The surface of streptogramin lyase covered by this antibody Fv is mostly loop and rich in positive charge. It takes in the lysines and arginines of the N-terminal stretch, a hydrophobic loop, a short turn and parts of nearby helices.

Target sequence: MKNVLRKTSAKDFNRRFPVGSRFRYFPVVGIPDGEEVVTRSEAWHLENGKAVVRVEGKIGGVSVYRLEPLETAHEVPQR

Starting design: VH: EVQLLESGGGLVQPGGSLRLSCAASGFTFNEGAMSWVRQAPGKGLEWVSAINLIIGILYYADSVKGRFTISRDNSKNTLYLQMNSLRAEDTAVYYCAKDDVDTDFMAFWGQGTLVTVSS VL: DIVMTQSPDSLAVSLGERATINCKSSQSLFDDYYQKNALAWYQQKPGQPPKLLIYWASNRASGVPDRFSGSGSGTDFTLTISSLQAEDVAVYYCQQDDLYPDTFGQGTKVEIK

Antibody residues are labelled VH or VL, and all others belong to the target. Numbering runs sequentially along each chain rather than following an antibody scheme. All structures and binding outcomes here are computed, and none has been measured.

At the start, aspartates in the first and third VL loops form salt bridges with the target's Arg6, Lys7, Lys50 and Arg66. VL Tyr33 lies against Val29, Tyr65 and Arg66, while isoleucines in the second VH loop cover Val4, Leu5 and Asp12. Each mutant is made from the working design, the best so far, and compared with it.

## Mutant 1: VL Leu99

Isoleucine in place of VL Leu99 is predicted to leave binding about the same. Leucine rests on Gly49 and Lys50, whereas its isomer keeps only Lys50, and VL Tyr34 picks up Met1. The exact branching seems unimportant here, and leucine stays.

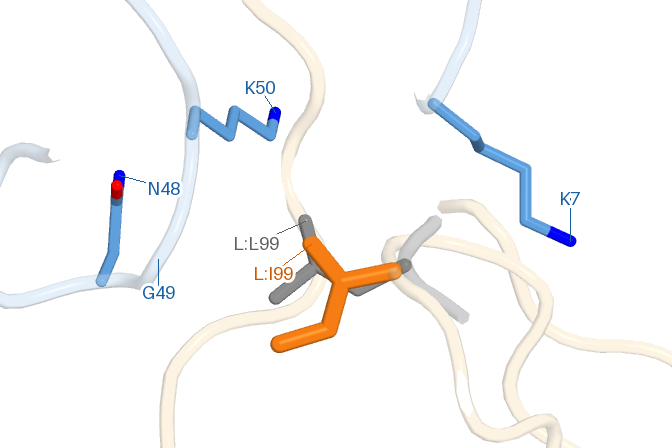
Isoleucine (orange) in place of VL Leu99 (gray), with the target's Asn48, Gly49 and Lys50 in blue. Each close-up shows one of several predicted models, with close polar atoms joined by dashes; the text follows the consensus of the predictions, so the two can differ.

## Mutant 2: VL Tyr33

With phenylalanine in place of VL Tyr33, predicted binding hardly changes. The ring still meets Val29 and Arg66 and trades Tyr65 for Met1, while VL Asp32 loses its hydrogen bond to Tyr65. The hydroxyl appears dispensable in this design, but the mutation brings no advantage and is dropped.

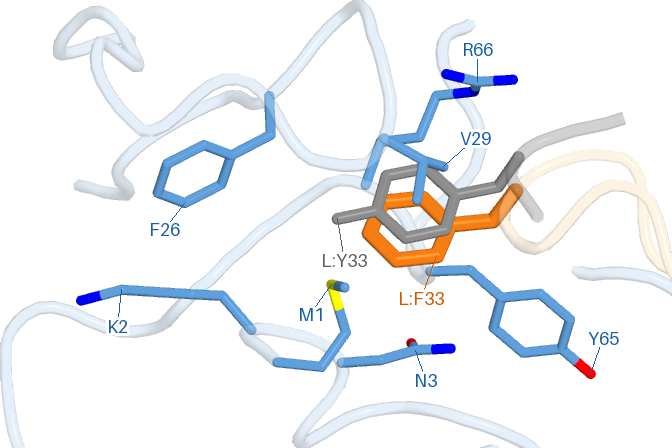
Phenylalanine in place of VL Tyr33, near the target's Met1, Val29, Tyr65 and Arg66.

## Mutant 3: VH Asn30

Serine in place of VH Asn30 makes no clear difference to predicted binding. Neither small polar residue has a lasting contact with the target, which probably explains the result. New contacts from VL Tyr33 to Val28 and VL Tyr34 to Val29 bring no evident benefit, so the starting design remains the working design.

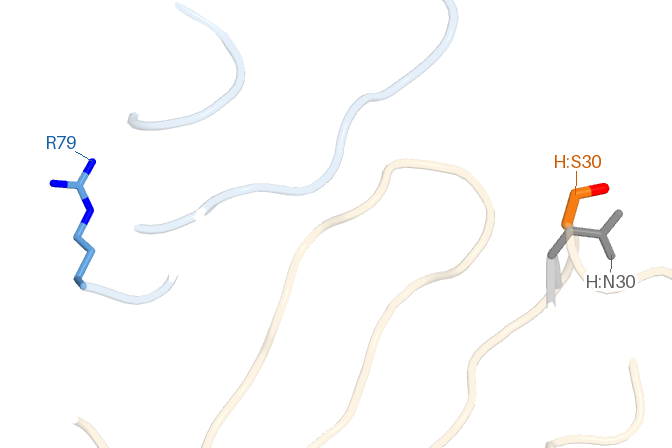
Serine in place of VH Asn30, shown with the target's Arg79.

## Mutant 4: VH Ile55

Valine in place of VH Ile55 is expected to bind about as well. One carbon shorter, it stays on Val4 but no longer reaches Leu5. A small trim that preserves hydrophobic character seems tolerable, though it is not adopted.

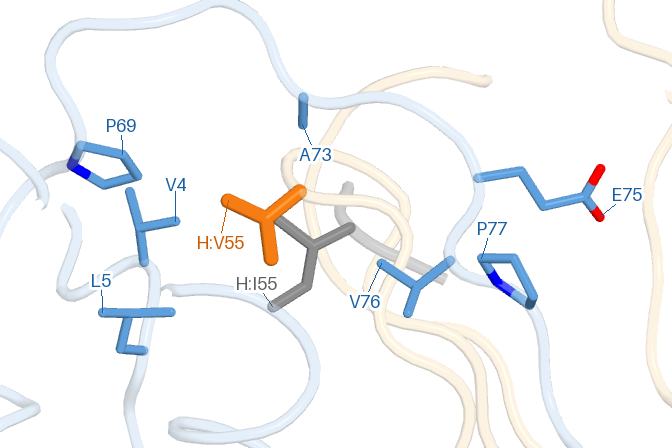
Valine in place of VH Ile55, beside the target's Val4 and Leu5.

## Mutant 5: VH Ile54

Tryptophan in place of VH Ile54 is predicted to improve binding greatly. Both side chains lie on Val4, but the broad indole ring may bury more of this part of the N-terminal loop. Elsewhere, VH Asp104 comes against Arg6, VL Asp31 against Tyr65 and VL Tyr33 against Val28, while VL Asp32 loses its hydrogen bond to Tyr65. Some of the gain may therefore reflect a better fit across the interface. This mutant becomes the working design.

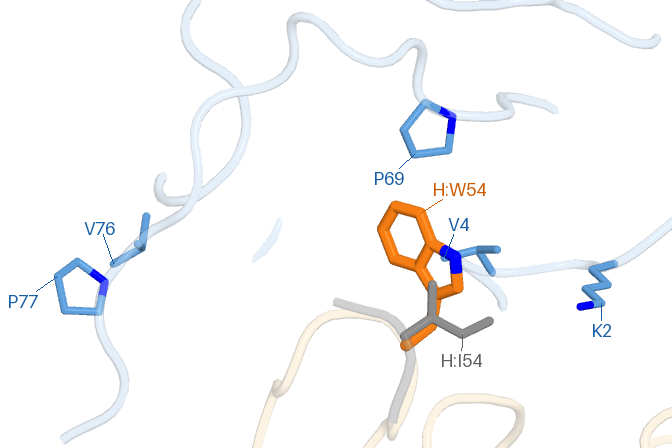
Tryptophan in place of VH Ile54, among the target's Lys2, Val4, Pro69 and Val76.

## Mutant 6: VL Asp98

Glutamate in place of VL Asp98 is predicted to impair binding severely. It keeps the salt bridge to Lys50 and adds one to Arg6. However, VL Asp31 switches from Lys50 to Arg6 and loses its hydrogen bond to Tyr65, and VH Asp104 leaves Arg6. The extra methylene may disturb a closely fitted network of charges, so an added salt bridge need not be a net gain. Aspartate stays.

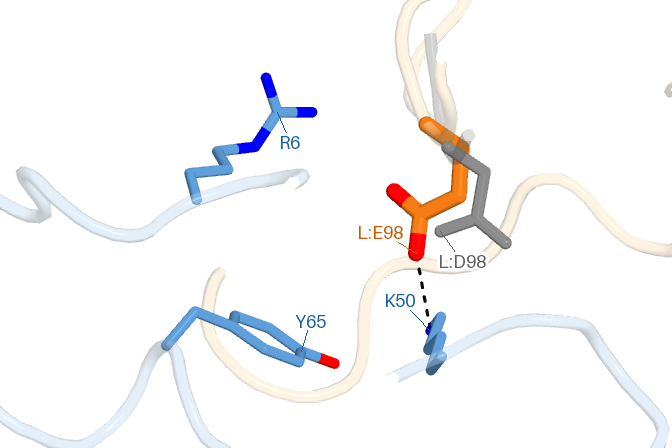
Glutamate in place of VL Asp98, with the target's Arg6, Lys50 and Tyr65.

## Mutant 7: VH Tyr59

Predicted binding is essentially unchanged with leucine in place of VH Tyr59. In this design the tyrosine only grazes Lys7, Thr8, Ser9 and Asp12, and leucine just brushes Asp12. VL Asp31 also loses its packing against Tyr65. There seems to be little at stake in such glancing contacts, and the working design keeps tyrosine.

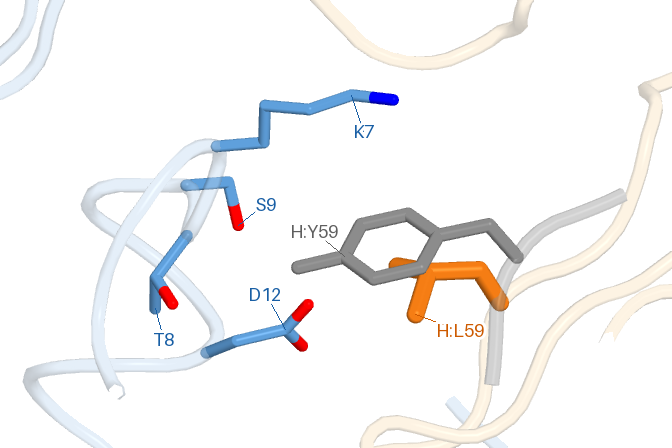
Leucine in place of VH Tyr59, near the target's Lys7, Thr8, Ser9 and Asp12.

## Mutant 8: VL Trp56

Glutamine in place of VL Trp56 has little effect on predicted binding. The indole lies against Arg6, while glutamine finds no stable partner, and VL Asp31 lets go of Lys50 and Tyr65. A new salt bridge from VH Asp104 to Arg6 and a backbone hydrogen bond between VL Tyr33 and Val29 may offset these losses. The mutation is not carried forward.

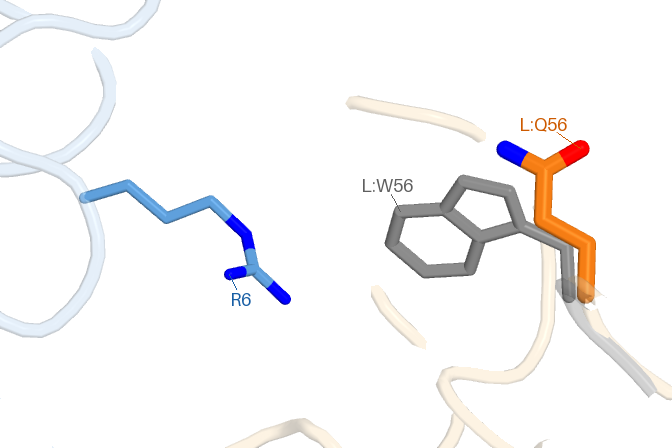
Glutamine in place of VL Trp56, next to the target's Arg6.

## Mutant 9: VL Asp98

With isoleucine in place of VL Asp98, predicted binding falls sharply. The uncharged side chain cannot pair with Lys50 and only skims Lys7. The antibody shifts on the target: VL Asp32 takes up Lys50, VL Asp31 leaves Lys50 and Tyr65 for Arg6, and VL Gln27 loses its hydrogen bond to the Asn48 backbone. Together with the glutamate result, this suggests that both the charge and the short reach of aspartate matter, and it is retained.

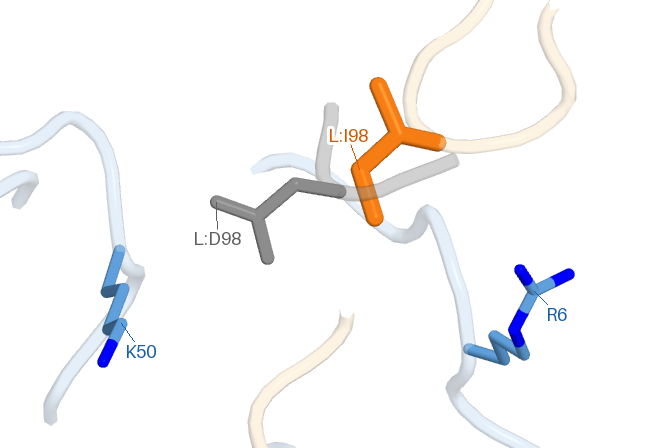
Isoleucine in place of VL Asp98, with the target's Arg6 and Lys50.

## Mutant 10: VL Tyr33

Glutamate in place of VL Tyr33 is predicted to impair binding heavily. It contacts Ser63, Tyr65 and Arg66, but abandons Met1, Val28 and Val29, which the ring covers. Its salt bridge to Arg66 comes as VL Asp32 loses its own, and VL Asp31 comes off Tyr65. The mutant apparently gives up hydrophobic burial merely to exchange one acidic partner for another. Tyrosine stays.

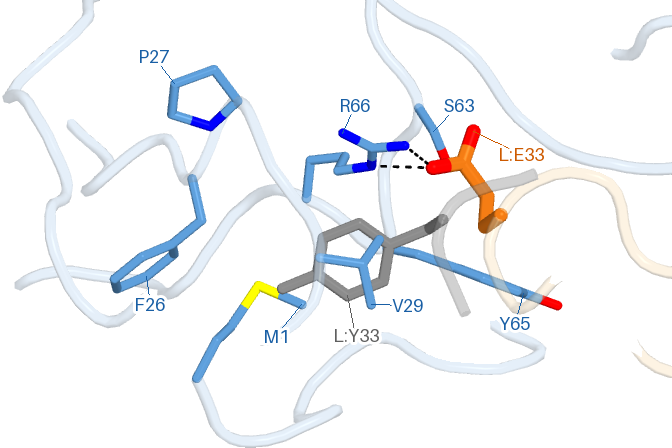
Glutamate in place of VL Tyr33, among the target's Met1, Val29, Ser63, Tyr65 and Arg66.

## Mutant 11: VH Ile57

Alanine in place of VH Ile57 is predicted to improve binding. Isoleucine presses on Asp12 and Arg16 in a target helix, while alanine touches only Asp12. The contacts alone do not explain the gain. Possibly a bulky hydrophobic group suits these charged residues poorly, and a lone methyl lets the loop settle closer. The working design now carries both VH Trp54 and VH Ala57.

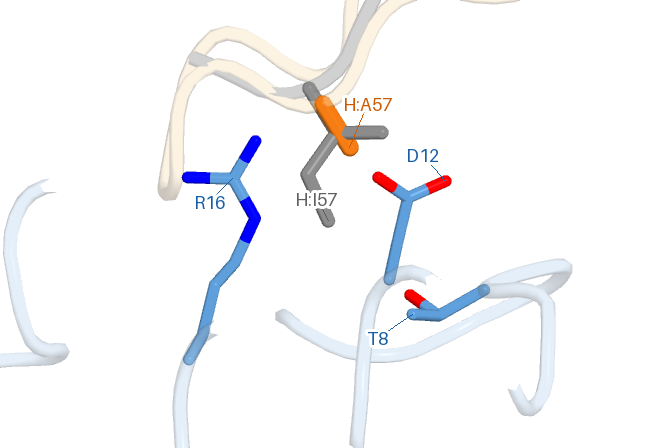
Alanine in place of VH Ile57, facing the target's Thr8, Asp12 and Arg16.

## Mutant 12: VL Tyr33

Tryptophan in place of VL Tyr33 is expected to impair binding. In the working design, tyrosine nestles among Met1, Phe26 through Val29, Tyr65 and Arg66, with a backbone hydrogen bond to Val29. Tryptophan keeps only Met1, Phe26 and Arg66, and VL Asp31 no longer packs against Tyr65. The fused rings are probably too large to sit in the same way, and the mutation is discarded.

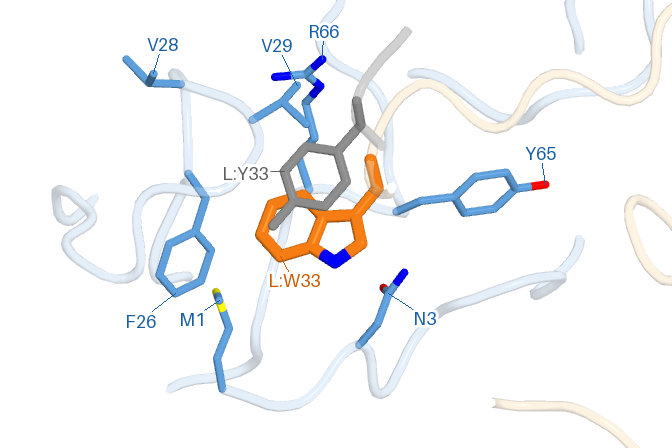
Tryptophan in place of VL Tyr33, with the target's Met1, Phe26, Val29, Tyr65 and Arg66.

## Mutant 13: VL Tyr33

A large drop in predicted binding follows from histidine in place of VL Tyr33. The smaller, more polar ring reaches only Met1 and Tyr65, losing Arg66 and the loop from Phe26 to Val29. The salt bridges from VL Asp32 to Arg66 and VH Glu31 to Lys2 also disappear. Since phenylalanine is the only tolerated replacement, this site seems to want a six-membered aromatic ring. The working design is unchanged.

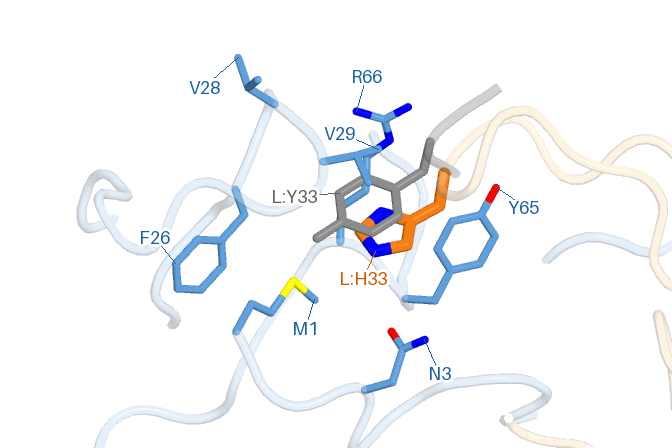
Histidine in place of VL Tyr33, with the target's Met1, Phe26, Val29, Tyr65 and Arg66.

## Mutant 14: VL Leu99

Valine in place of VL Leu99 leaves predicted binding much as it is. It covers Gly49 and Lys50 just as leucine does, and VL Gln27 gains contact with Asn48. As with isoleucine, a branched aliphatic side chain seems sufficient, and leucine is kept.

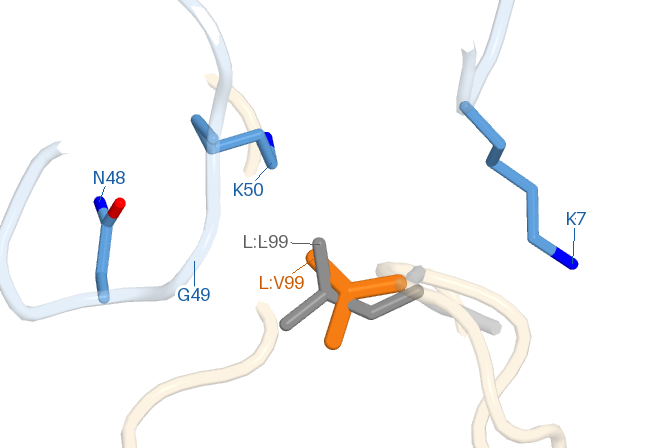
Valine in place of VL Leu99, against the target's Asn48, Gly49 and Lys50.

## Mutant 15: VH Ile55

Glutamine in place of VH Ile55 is predicted to impair binding strongly. Isoleucine now lies on Leu5 and Arg16, with a hydrogen bond from its backbone to Arg16. Glutamine still touches Arg16 and hydrogen bonds to Thr8, but loses Leu5 and that backbone bond. VH Gly56 also loses its backbone bond to Arg16, and VH Glu31 and VH Trp54 release Lys2. Valine gives up Leu5 without penalty in the starting design, so the likelier problem is a longer, polar side chain unsettling the loop. Isoleucine stays.

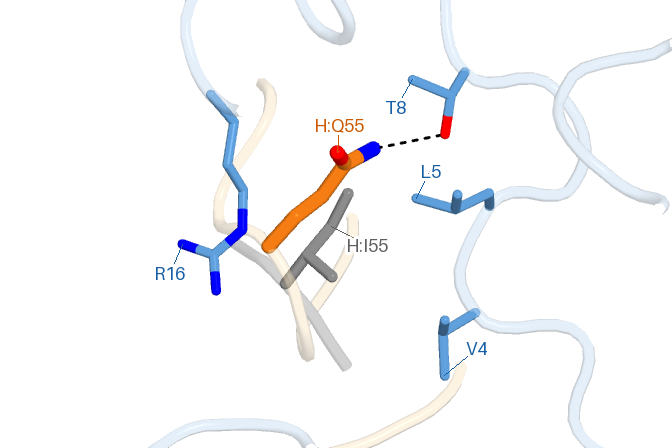
Glutamine in place of VH Ile55, near the target's Val4, Leu5, Thr8 and Arg16.

## Mutant 16: VH Tyr59

Phenylalanine in place of VH Tyr59 is predicted to impair binding markedly. In the working design, tyrosine hydrogen bonds to Asp12 and the Ser9 backbone. Without the hydroxyl, the ring merely skirts these residues, while VH Trp54 loses Lys2 and VL Asp31 loses Tyr65. Leucine also lacks a hydroxyl, but its neutral result comes from the design with VH Ile57, where tyrosine makes neither bond. The hydroxyl thus appears to matter once alanine is nearby, and tyrosine is retained.

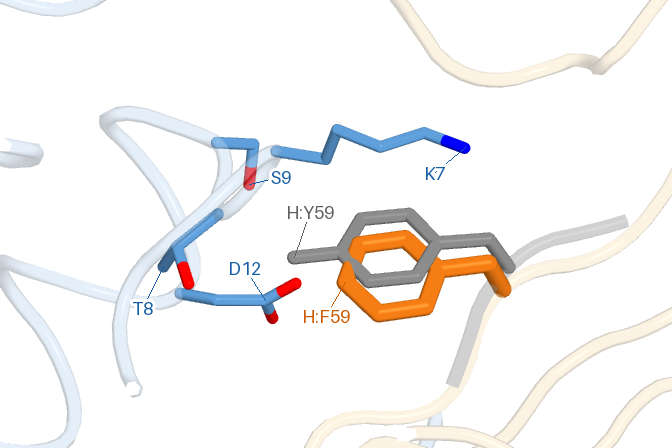
Phenylalanine in place of VH Tyr59, beside the target's Lys7, Thr8, Ser9 and Asp12.

## What the target wants

The best design has tryptophan in place of VH Ile54 and alanine in place of VH Ile57. It is predicted to bind far better than the starting design, with a confidently modelled interface.

Final design: VH: EVQLLESGGGLVQPGGSLRLSCAASGFTFNEGAMSWVRQAPGKGLEWVSAINLWIGALYYADSVKGRFTISRDNSKNTLYLQMNSLRAEDTAVYYCAKDDVDTDFMAFWGQGTLVTVSS VL: DIVMTQSPDSLAVSLGERATINCKSSQSLFDDYYQKNALAWYQQKPGQPPKLLIYWASNRASGVPDRFSGSGSGTDFTLTISSLQAEDVAVYYCQQDDLYPDTFGQGTKVEIK

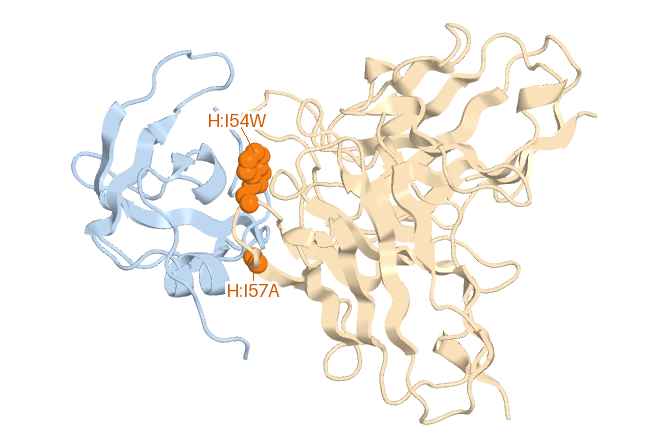
The whole final complex, with the target in pale blue, the antibody in pale orange and the mutated side chains as orange spheres.

In VH, the predictions favor a large aromatic at position 54 over the target's Lys2 and Val4, a branched hydrophobic residue at 55, and a small one at 57 facing Asp12. Alongside VH Ala57, they favor tyrosine at VH 59, bonding to Ser9 and Asp12.

In VL, they favor tyrosine, or possibly phenylalanine, at position 33 between the Phe26 to Val29 loop and Arg66, and aspartate at 98 opposite Lys50. VL Asp31, Asp32, Asp97 and Asp102 complete the acidic face that meets Lys50, Arg66, Arg6 and Lys7, although their individual worth is untested. VH 30, VL 56 and VL 99 tolerate the replacements tried.

The predictions argue against lengthening VL Asp98 or making it hydrophobic, putting a charged, more polar or oversized side chain at VL 33, introducing a long polar residue at VH 55, and removing the VH Tyr59 hydroxyl once it has partners. Even on this basic surface, a new salt bridge is not favored when it displaces good packing or existing charge pairs.